The target was the flagellar protein FliT from a Gammaproteobacteria bacterium: MSSDRTRQLVEIIGLSKDMLTKARDHEWQRVAELEVARKTLVMRCFQLPTEEQDVAEVAAAIKEILRLNHDVSEIGRQHQDALVKEIRTGNIGRTASAAYLNCAP

The starting antibody Fv, with heavy (HC) and light (LC) chains each numbered sequentially, was: VH: EVQLVESGGGLMRPGGSLKLSCAASGFTFSDYWMSWVRQTPEKRLEWVAYIYKGGGSTYYADTEKGRFTISRDNAKNTLYLQLSSLKIEDTAMYYCVRGKPGSTILAYWGQGTSVTVSS VL: DIKMTQSPSSMYASLGERVTFTCKASQDITVAVSWFQQRPGKSPKTLIYRAFNLHDGVPSRFSGSGSGQDYSLTISSLEYEDMGVYFCLQYSREPLTFGGGTKLELK

Predicted starting complex, target first:
């Protein structure tokens, strides 16, 4: 695998882990900023097809990213549930952290 | 305690060759990406190269195209930089830099080894 | 190559003052920016990574911010030990490139 894709996958995982840390600390504006950055990097990383020799490594990286996404989404759901008890607002999707705009850092 | 000790610098003539070493201790060397960064006499910082923790993937700055080789010996906890076809512009303090865990993010810096190229 | 521009090249500040360093990238670097401090006669020391995160052992008076092409490092209350040169680095795309540095001197 090229060093450029390897480094990009490493940084995507790093962004995802950072998002989890920020979510645990209730820094949801920061989570949203990191998500935008990660989206850009994901699009750049996969703009070319994955070579057969790299499929296993790429698949392992995708599994880790999805696991981290699940953990962030679960924390967001728990935070949203707490807000619903207070504000009686409807459920806004976990990945739309913008729904928590009043949770500024 | 993380320690990175560079060595192998010296005074060279243009066209010469030199091999820099960085002895690492205080961490599991084989788990980390490693980099070389240099600082010119004008105090500008220039990234030179990095190498994957397993040693199979390397990348170099354009200005070192084909002249430098980064390598590592995980059994000896040592990072290397082979400098070839030295130019006066290669005069700098050369730093060994360890990444953050699982990443190329520059985290811990050695004290540096000086390379001077003059005619 | 992504050009990193730091301005000004030097600044003067008094103890206790809030100091802000800026760094501008020639293209979007997706928060892939680190900040380093180099005190006179010393090796660079990592302060901030991924725009916002303090490296281990860095005092909380340091903070990072920014997005896209524009990033900042802030010292909330300047201390004597903070004198030196501050560099930014982008690691969004190879080759990794540093800014030219901003020297901080006591007024």
């Amino acid at each position: 695998m090229s060093s450029d894709r390897t480094r990009q996958l490493v940084e995507i995982i790093g962004l995802s882990k950072d998002m989890l840390t920020k979510a645990r600390d209730h820094e949801w504006q920061r989570v949203a900023e990191l998500e935008v950055a990660r989206k850009t990097l994901v699009m750049r990383c996969f703009q070319l097809p994955t070579e057969e020799q790299d499929v296993a490594e790429v698949a392992a990286a995708i599994k880790e990213i999805l696991r981290l996404n699940h953990d962030v989404s679960e924390i967001g759901r728990q935070h949203q549930d707490a807000l619903v008890k207070e504000i009686r607002t409807g459920n806004i999707g976990r990945t739309a952290s913008a729904a928590y705009l009043n949770c500024a850092p | 305690e993380v320690q990175l000790v560079e060595s192998g610098g010296g005074l060279m003539r243009p066209g010469g060759s030199l091999k820099l070493s960085c002895a690492a201790s205080g961490f599991t060397f084989s788990d980390y990406w490693m980099s070389w960064v240099r600082q010119t006499p004008e105090k500008r910082l220039e990234w030179v190269a990095y190498i994957y923790k397993g040693g199979g993937s390397t990348y170099y700055a354009d200005t070192e195209k084909g002249r430098f080789t980064i390598s590592r010996d995980n059994a000896k906890n040592t990072l290397y930089l082979q400098l070839s076809s030295l130019k006066i512009e290669d005069t700098a303090m050369y730093y060994c830099v360890r990444g953050k865990p699982g990443s190329t993010i520059l985290a811990y810096w050695g004290q540096g080894t000086s390379v001077t190229v003059s005619s | 190559d992504i050009k990193m521009t730091q301005s000004p090249s030097s600044m003067y500040a008094s103890l206790g003052e809030r100091v802000t360093f800026t760094c501008k990238a020639s293209q979007d670097i997706t928060v892939a920016v680190s900040w380093f401090q180099q005190r006179p006669g010393k090796s660079p020391k990592t302060l901030i990574y991924r725009a916002f995160n303090l490296h281990d052992g860095v005092p909380s008076r340091f903070s990072g911010s920014g997005s896209g092409q524009d990033y900042s490092l802030t010292i909330s209350s300047l201390e004597y030990e903070d004198m030196g040169v501050y560099f930014c680095l982008q690691y969004s795309r190879e080759p990794l490139t540093f800014g030219g540095g901003t020297k901080l001197e006591l007024k």

All structures and changes in binding were predicted, not measured.

## Step 1: LC Y91N

In terms of predicted binding, LC Y91N was a setback from the starting design. Asparagine kept this CDR-L3 position's backbone hydrogen bond to target R7 and added a hydrogen bond to target E11. However, LC R50 lost contact with target L34, and LC N53 lost its hydrogen bond to target K22. The tyrosine ring may have supported neighbouring contacts in a way that the new bond could not replace.

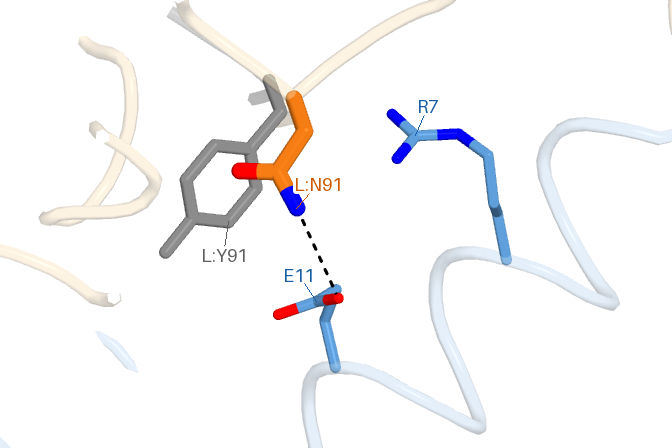
LC Y91N is shown with the old side chain in gray, the new one in orange, and target R7 and E11 in blue. Throughout, dashed lines are the polar contacts of just the one model drawn; the description keeps to bonds found in a majority of the models.

## Step 2: LC R50Q

According to the prediction, LC R50Q made the binder far worse at holding the target. This CDR-L2 arginine had formed salt bridges with target E11 and D18 while lying against G14, L15 and L34. The glutamine variant could not be placed reliably, probably because a shorter, neutral side chain was a poor match for that acidic patch.

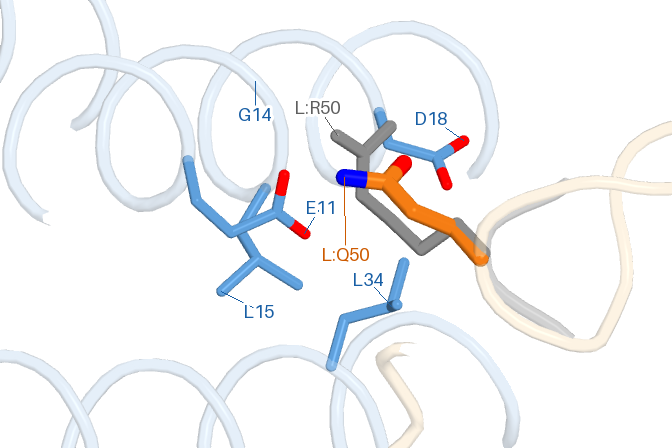
LC R50Q is overlaid on the earlier pose, with target E11, G14, L15, D18 and L34.

## Step 3: HC G102Q

The modelled interaction was essentially unaffected by HC G102Q, and the swap was not kept. Glycine and glutamine both only grazed target V10, so this CDR-H3 position seemed to tolerate a side chain without making use of it.

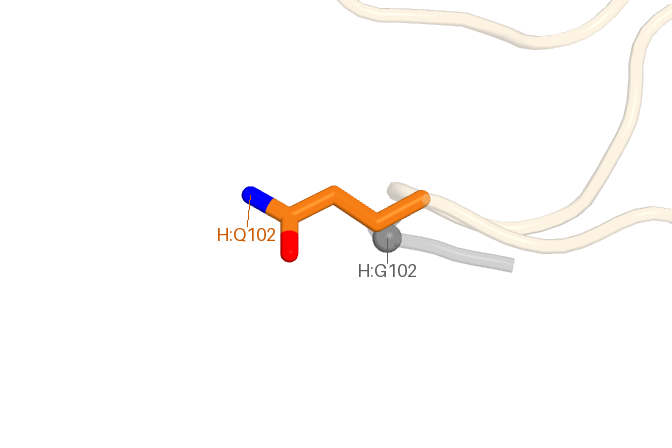
HC G102Q is shown with no target residue near enough to draw.

## Step 4: LC T30D

LC T30D sent predicted affinity sharply down. The CDR-L1 threonine had rested against target A37 and T40, whereas the variant had no dependable binding position. Aspartate lacks threonine's methyl group and is costly to strip of water, which may have made it unsuitable for this uncharged contact.

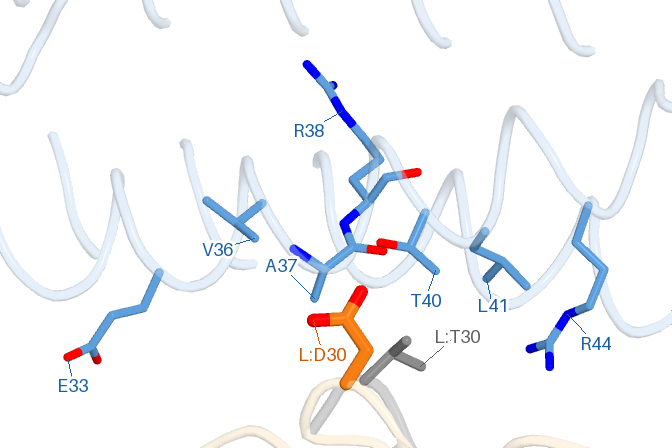
LC T30D is overlaid on the earlier pose, among target residues including A37, T40, L41 and R44.

## Step 5: LC D28H

For computed binding, LC D28H was a large loss relative to the working design. The CDR-L1 aspartate had only brushed target T40, yet with histidine the arrangement of the complex became uncertain. That slight contact did not explain so large an effect.

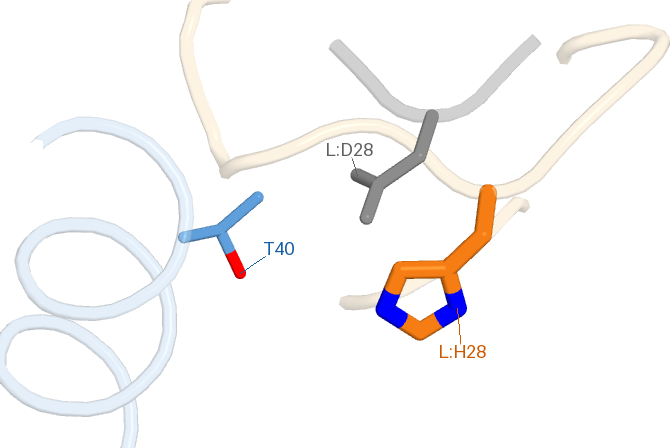
LC D28H is shown beside target T40.

## Step 6: LC V31L

LC V31L was predicted to make the binder better at holding the target, and it entered the working design. Valine in CDR-L1 had contacted target A37, and leucine extended that contact to E33 and L34. Elsewhere, HC W33 gained contact with target V10, and LC F52 with target K22. The longer nonpolar side chain probably covered the helix surface more fully.

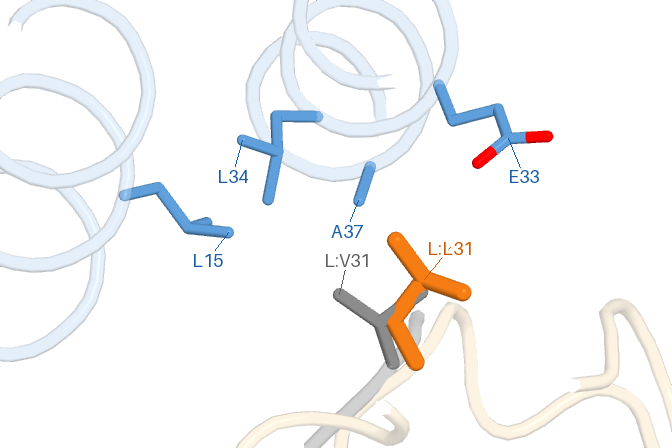
LC V31L is shown with target L15, E33, L34 and A37.

## Step 7: LC F52E

The predicted interaction suffered badly with LC F52E. The CDR-L2 phenylalanine had lain against target K22, R30 and L34, but no trustworthy placement emerged for the glutamate variant. Although the nearby lysine and arginine might seem to invite an acid, their long carbon chains and the leucine apparently suited a nonpolar ring better.

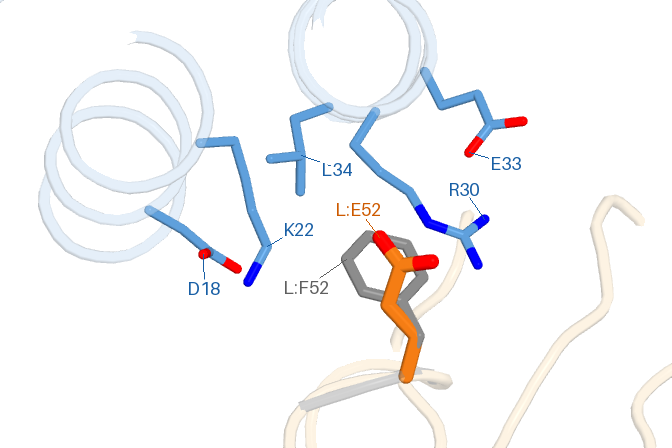
LC F52E is overlaid on the earlier pose, with target D18, K22, R30, E33 and L34.

## Step 8: LC R50K

With LC R50K, computed affinity fell steeply. Arginine had still been bridging target E11 and D18, and the lysine variant could not be positioned with confidence despite keeping the charge. Together with LC R50Q, this suggested that the site depended on arginine's reach and its flat, hydrogen-bonding guanidinium group.

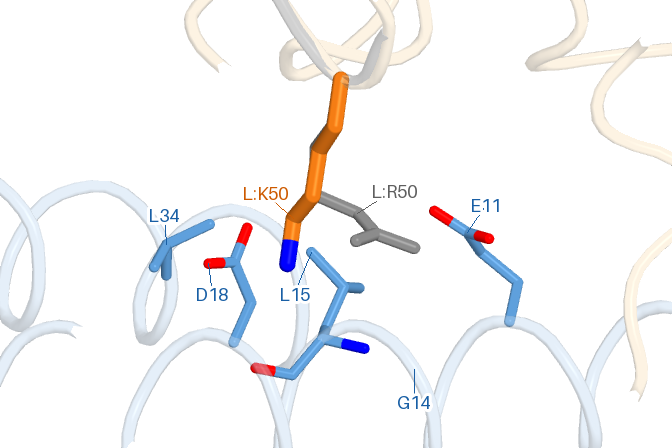
LC R50K is overlaid on the earlier pose, with target E11, G14, L15, D18 and L34.

## Step 9: LC R93Q

In predicted binding, LC R93Q was neither a gain nor a loss, and the working design stood. The CDR-L3 arginine had pressed against target R44 despite their like charges. Glutamine removed that repulsion but also gave up the contact, only skimming target D4 and R7. A backbone hydrogen bond to target R44 passed from LC S92 to LC D28, while HC W33 and HC S57 lost contact with target V10 and S3, respectively. These gains and losses may have cancelled.

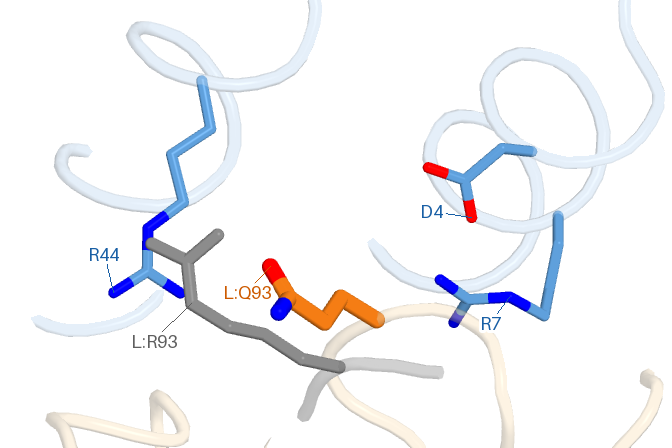
LC R93Q is shown with target D4, R7 and R44.

## Step 10: LC R93F

According to the prediction, LC R93F improved the binder's hold, and it joined LC V31L in the working design. Phenylalanine removed the like-charge pairing while staying against target R44. The changes elsewhere matched those seen with glutamine, so the benefit probably came from the ring, which offered the target arginine a broad, uncharged face.

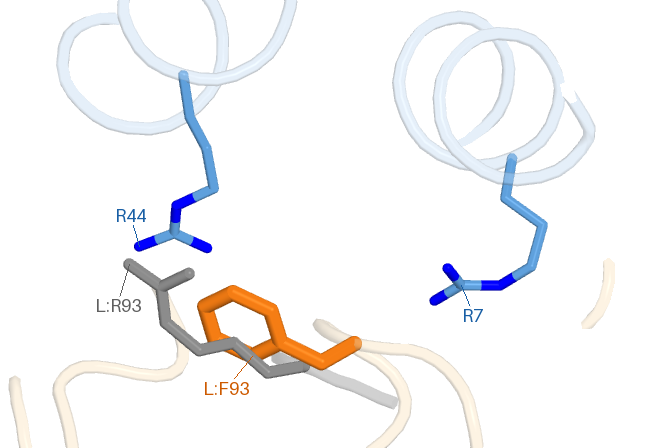
LC R93F is shown with target R7 and R44.

## Step 11: HC G54D

The computed interaction was about the same with HC G54D, which was not carried forward. Neither residue at this CDR-H2 position made lasting contact with the target. LC T30 picked up a contact with target L41, to no evident benefit.

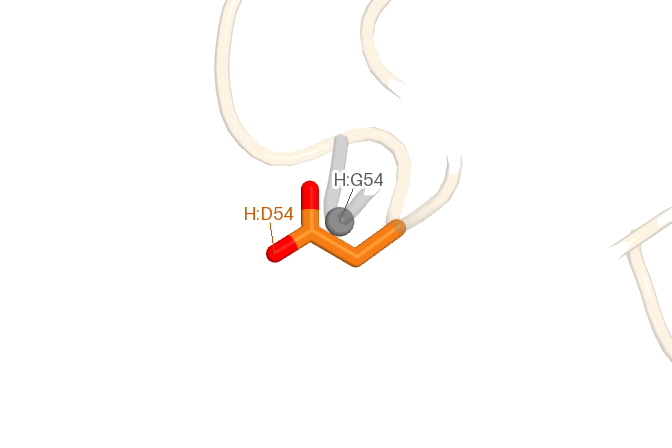
HC G54D is shown with no target residue within drawing range.

## Step 12: LC S92Q

Predicted affinity went down with LC S92Q. Glutamine kept this CDR-L3 position's backbone hydrogen bond to target R7 but lost serine's side-chain bond to target R44. LC D28 also lost its backbone bond to target R44, and LC R50 its contact with target G14. New contacts from HC W33 to target V10 and from HC Y59 to the backbone of target S3 apparently did not compensate.

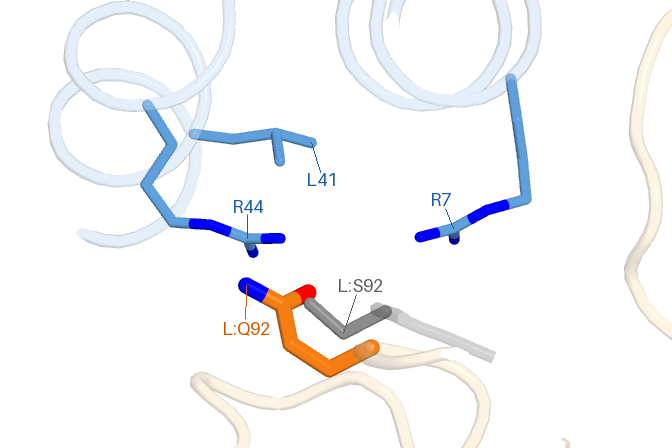
LC S92Q is shown with target R7, L41 and R44.

## Step 13: LC L96I

In terms of modelled binding, LC L96I was level with the working design, so leucine stayed. This CDR-L3 residue had made only glancing contact with target R7, and isoleucine made no consistent contact, so there was probably little to lose.

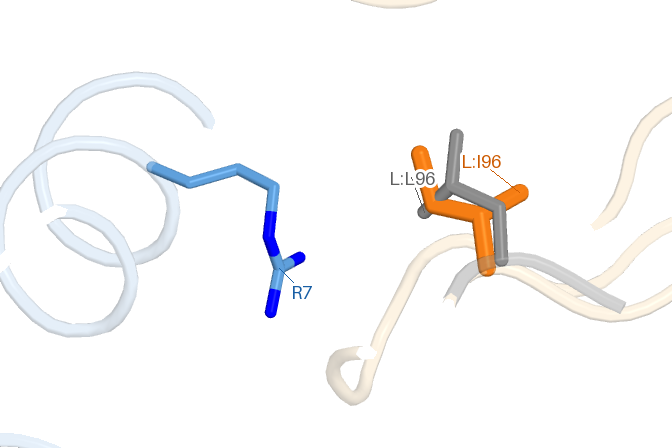
LC L96I is shown near target R7.

## Step 14: LC S92Y

LC S92Y left the binder worse at holding the target in the prediction. Tyrosine kept the backbone bond to target R7, added one to R44, and settled against L41 and R44. HC W33 and LC L31 also gained contact with target V10 and E33, respectively, though LC R50 fitted less closely against target D18. As with glutamine, both the serine side-chain bond and the LC D28 backbone bond to target R44 disappeared. That shared loss suggested these bonds mattered more than added surface.

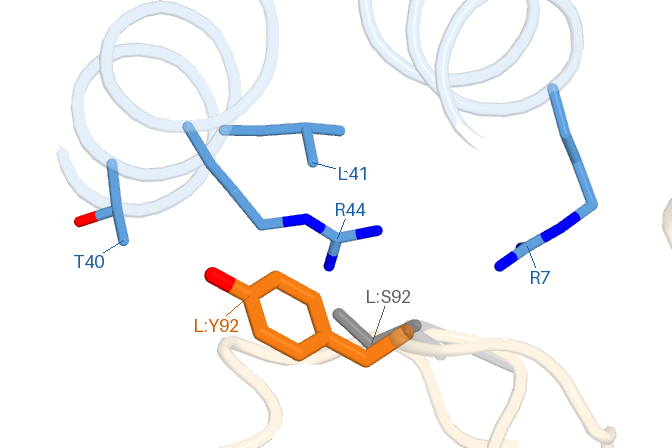
LC S92Y is shown with target R7, T40, L41 and R44.

## Step 15: LC A32L

The predicted interaction benefited from LC A32L, and the swap was kept. Alanine in CDR-L1 had scarcely reached target E11, whereas leucine fitted against both E11 and L15. HC W33 gained contact with target R7, HC Y52 met target T6, and HC Y50 formed a hydrogen bond to target D4. LC R50 gave up its salt bridge to target E11 and its contact with L34, and LC F52 parted from target K22. Filling the space by the helix, together with the HC gains, seemed to outweigh those losses.

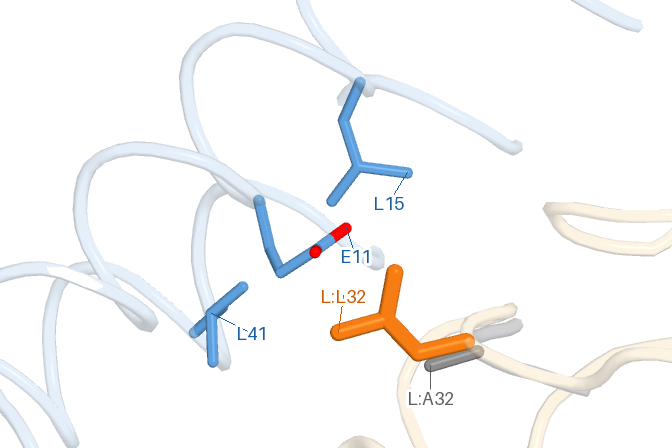
LC A32L is shown with target E11, L15 and L41.

## The final design and what the predictions favored

The best design carried LC V31L, A32L and R93F, and was predicted to bind far better than the start, with a confidently modelled interface: VH: EVQLVESGGGLMRPGGSLKLSCAASGFTFSDYWMSWVRQTPEKRLEWVAYIYKGGGSTYYADTEKGRFTISRDNAKNTLYLQLSSLKIEDTAMYYCVRGKPGSTILAYWGQGTSVTVSS VL: DIKMTQSPSSMYASLGERVTFTCKASQDITLLVSWFQQRPGKSPKTLIYRAFNLHDGVPSRFSGSGSGQDYSLTISSLEYEDMGVYFCLQYSFEPLTFGGGTKLELK

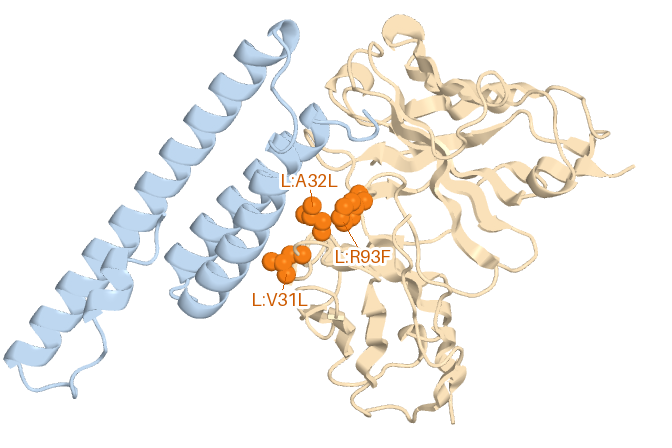
The whole final complex is shown with the target in pale blue, the binder in pale orange, and the LC V31L, A32L and R93F side chains as orange spheres.

The predictions favored nonpolar coverage of the target's helices, with leucines at LC 31 and 32 spanning target E11, L15, L34 and A37. They also favored arginine at LC 50, paired with target D18 and lying along G14 and L15, although its bridge to E11 could be traded away. Around target R44, the preferred set was phenylalanine at LC 93, a small hydrogen-bonding serine at LC 92, and aspartate at LC 28, which bonded through the backbone. Threonine at LC 30 and phenylalanine at LC 52 supplied contacts worth preserving.

Target D4, T6 and R7 were held mainly by HC W33, Y50, Y52, Y59 and T104, with a salt bridge from LC E94 to target R7. None of these binder positions was varied, so their preferences remained untested.

The predictions disfavored acids at LC 30 and 52, lysine or glutamine at LC 50, histidine at LC 28, asparagine in place of the LC 91 ring, and larger side chains at LC 92. The swaps at HC 54, HC 102 and LC 96 made little difference. Every predicted gain came from placing a nonpolar side chain against target surface already within reach.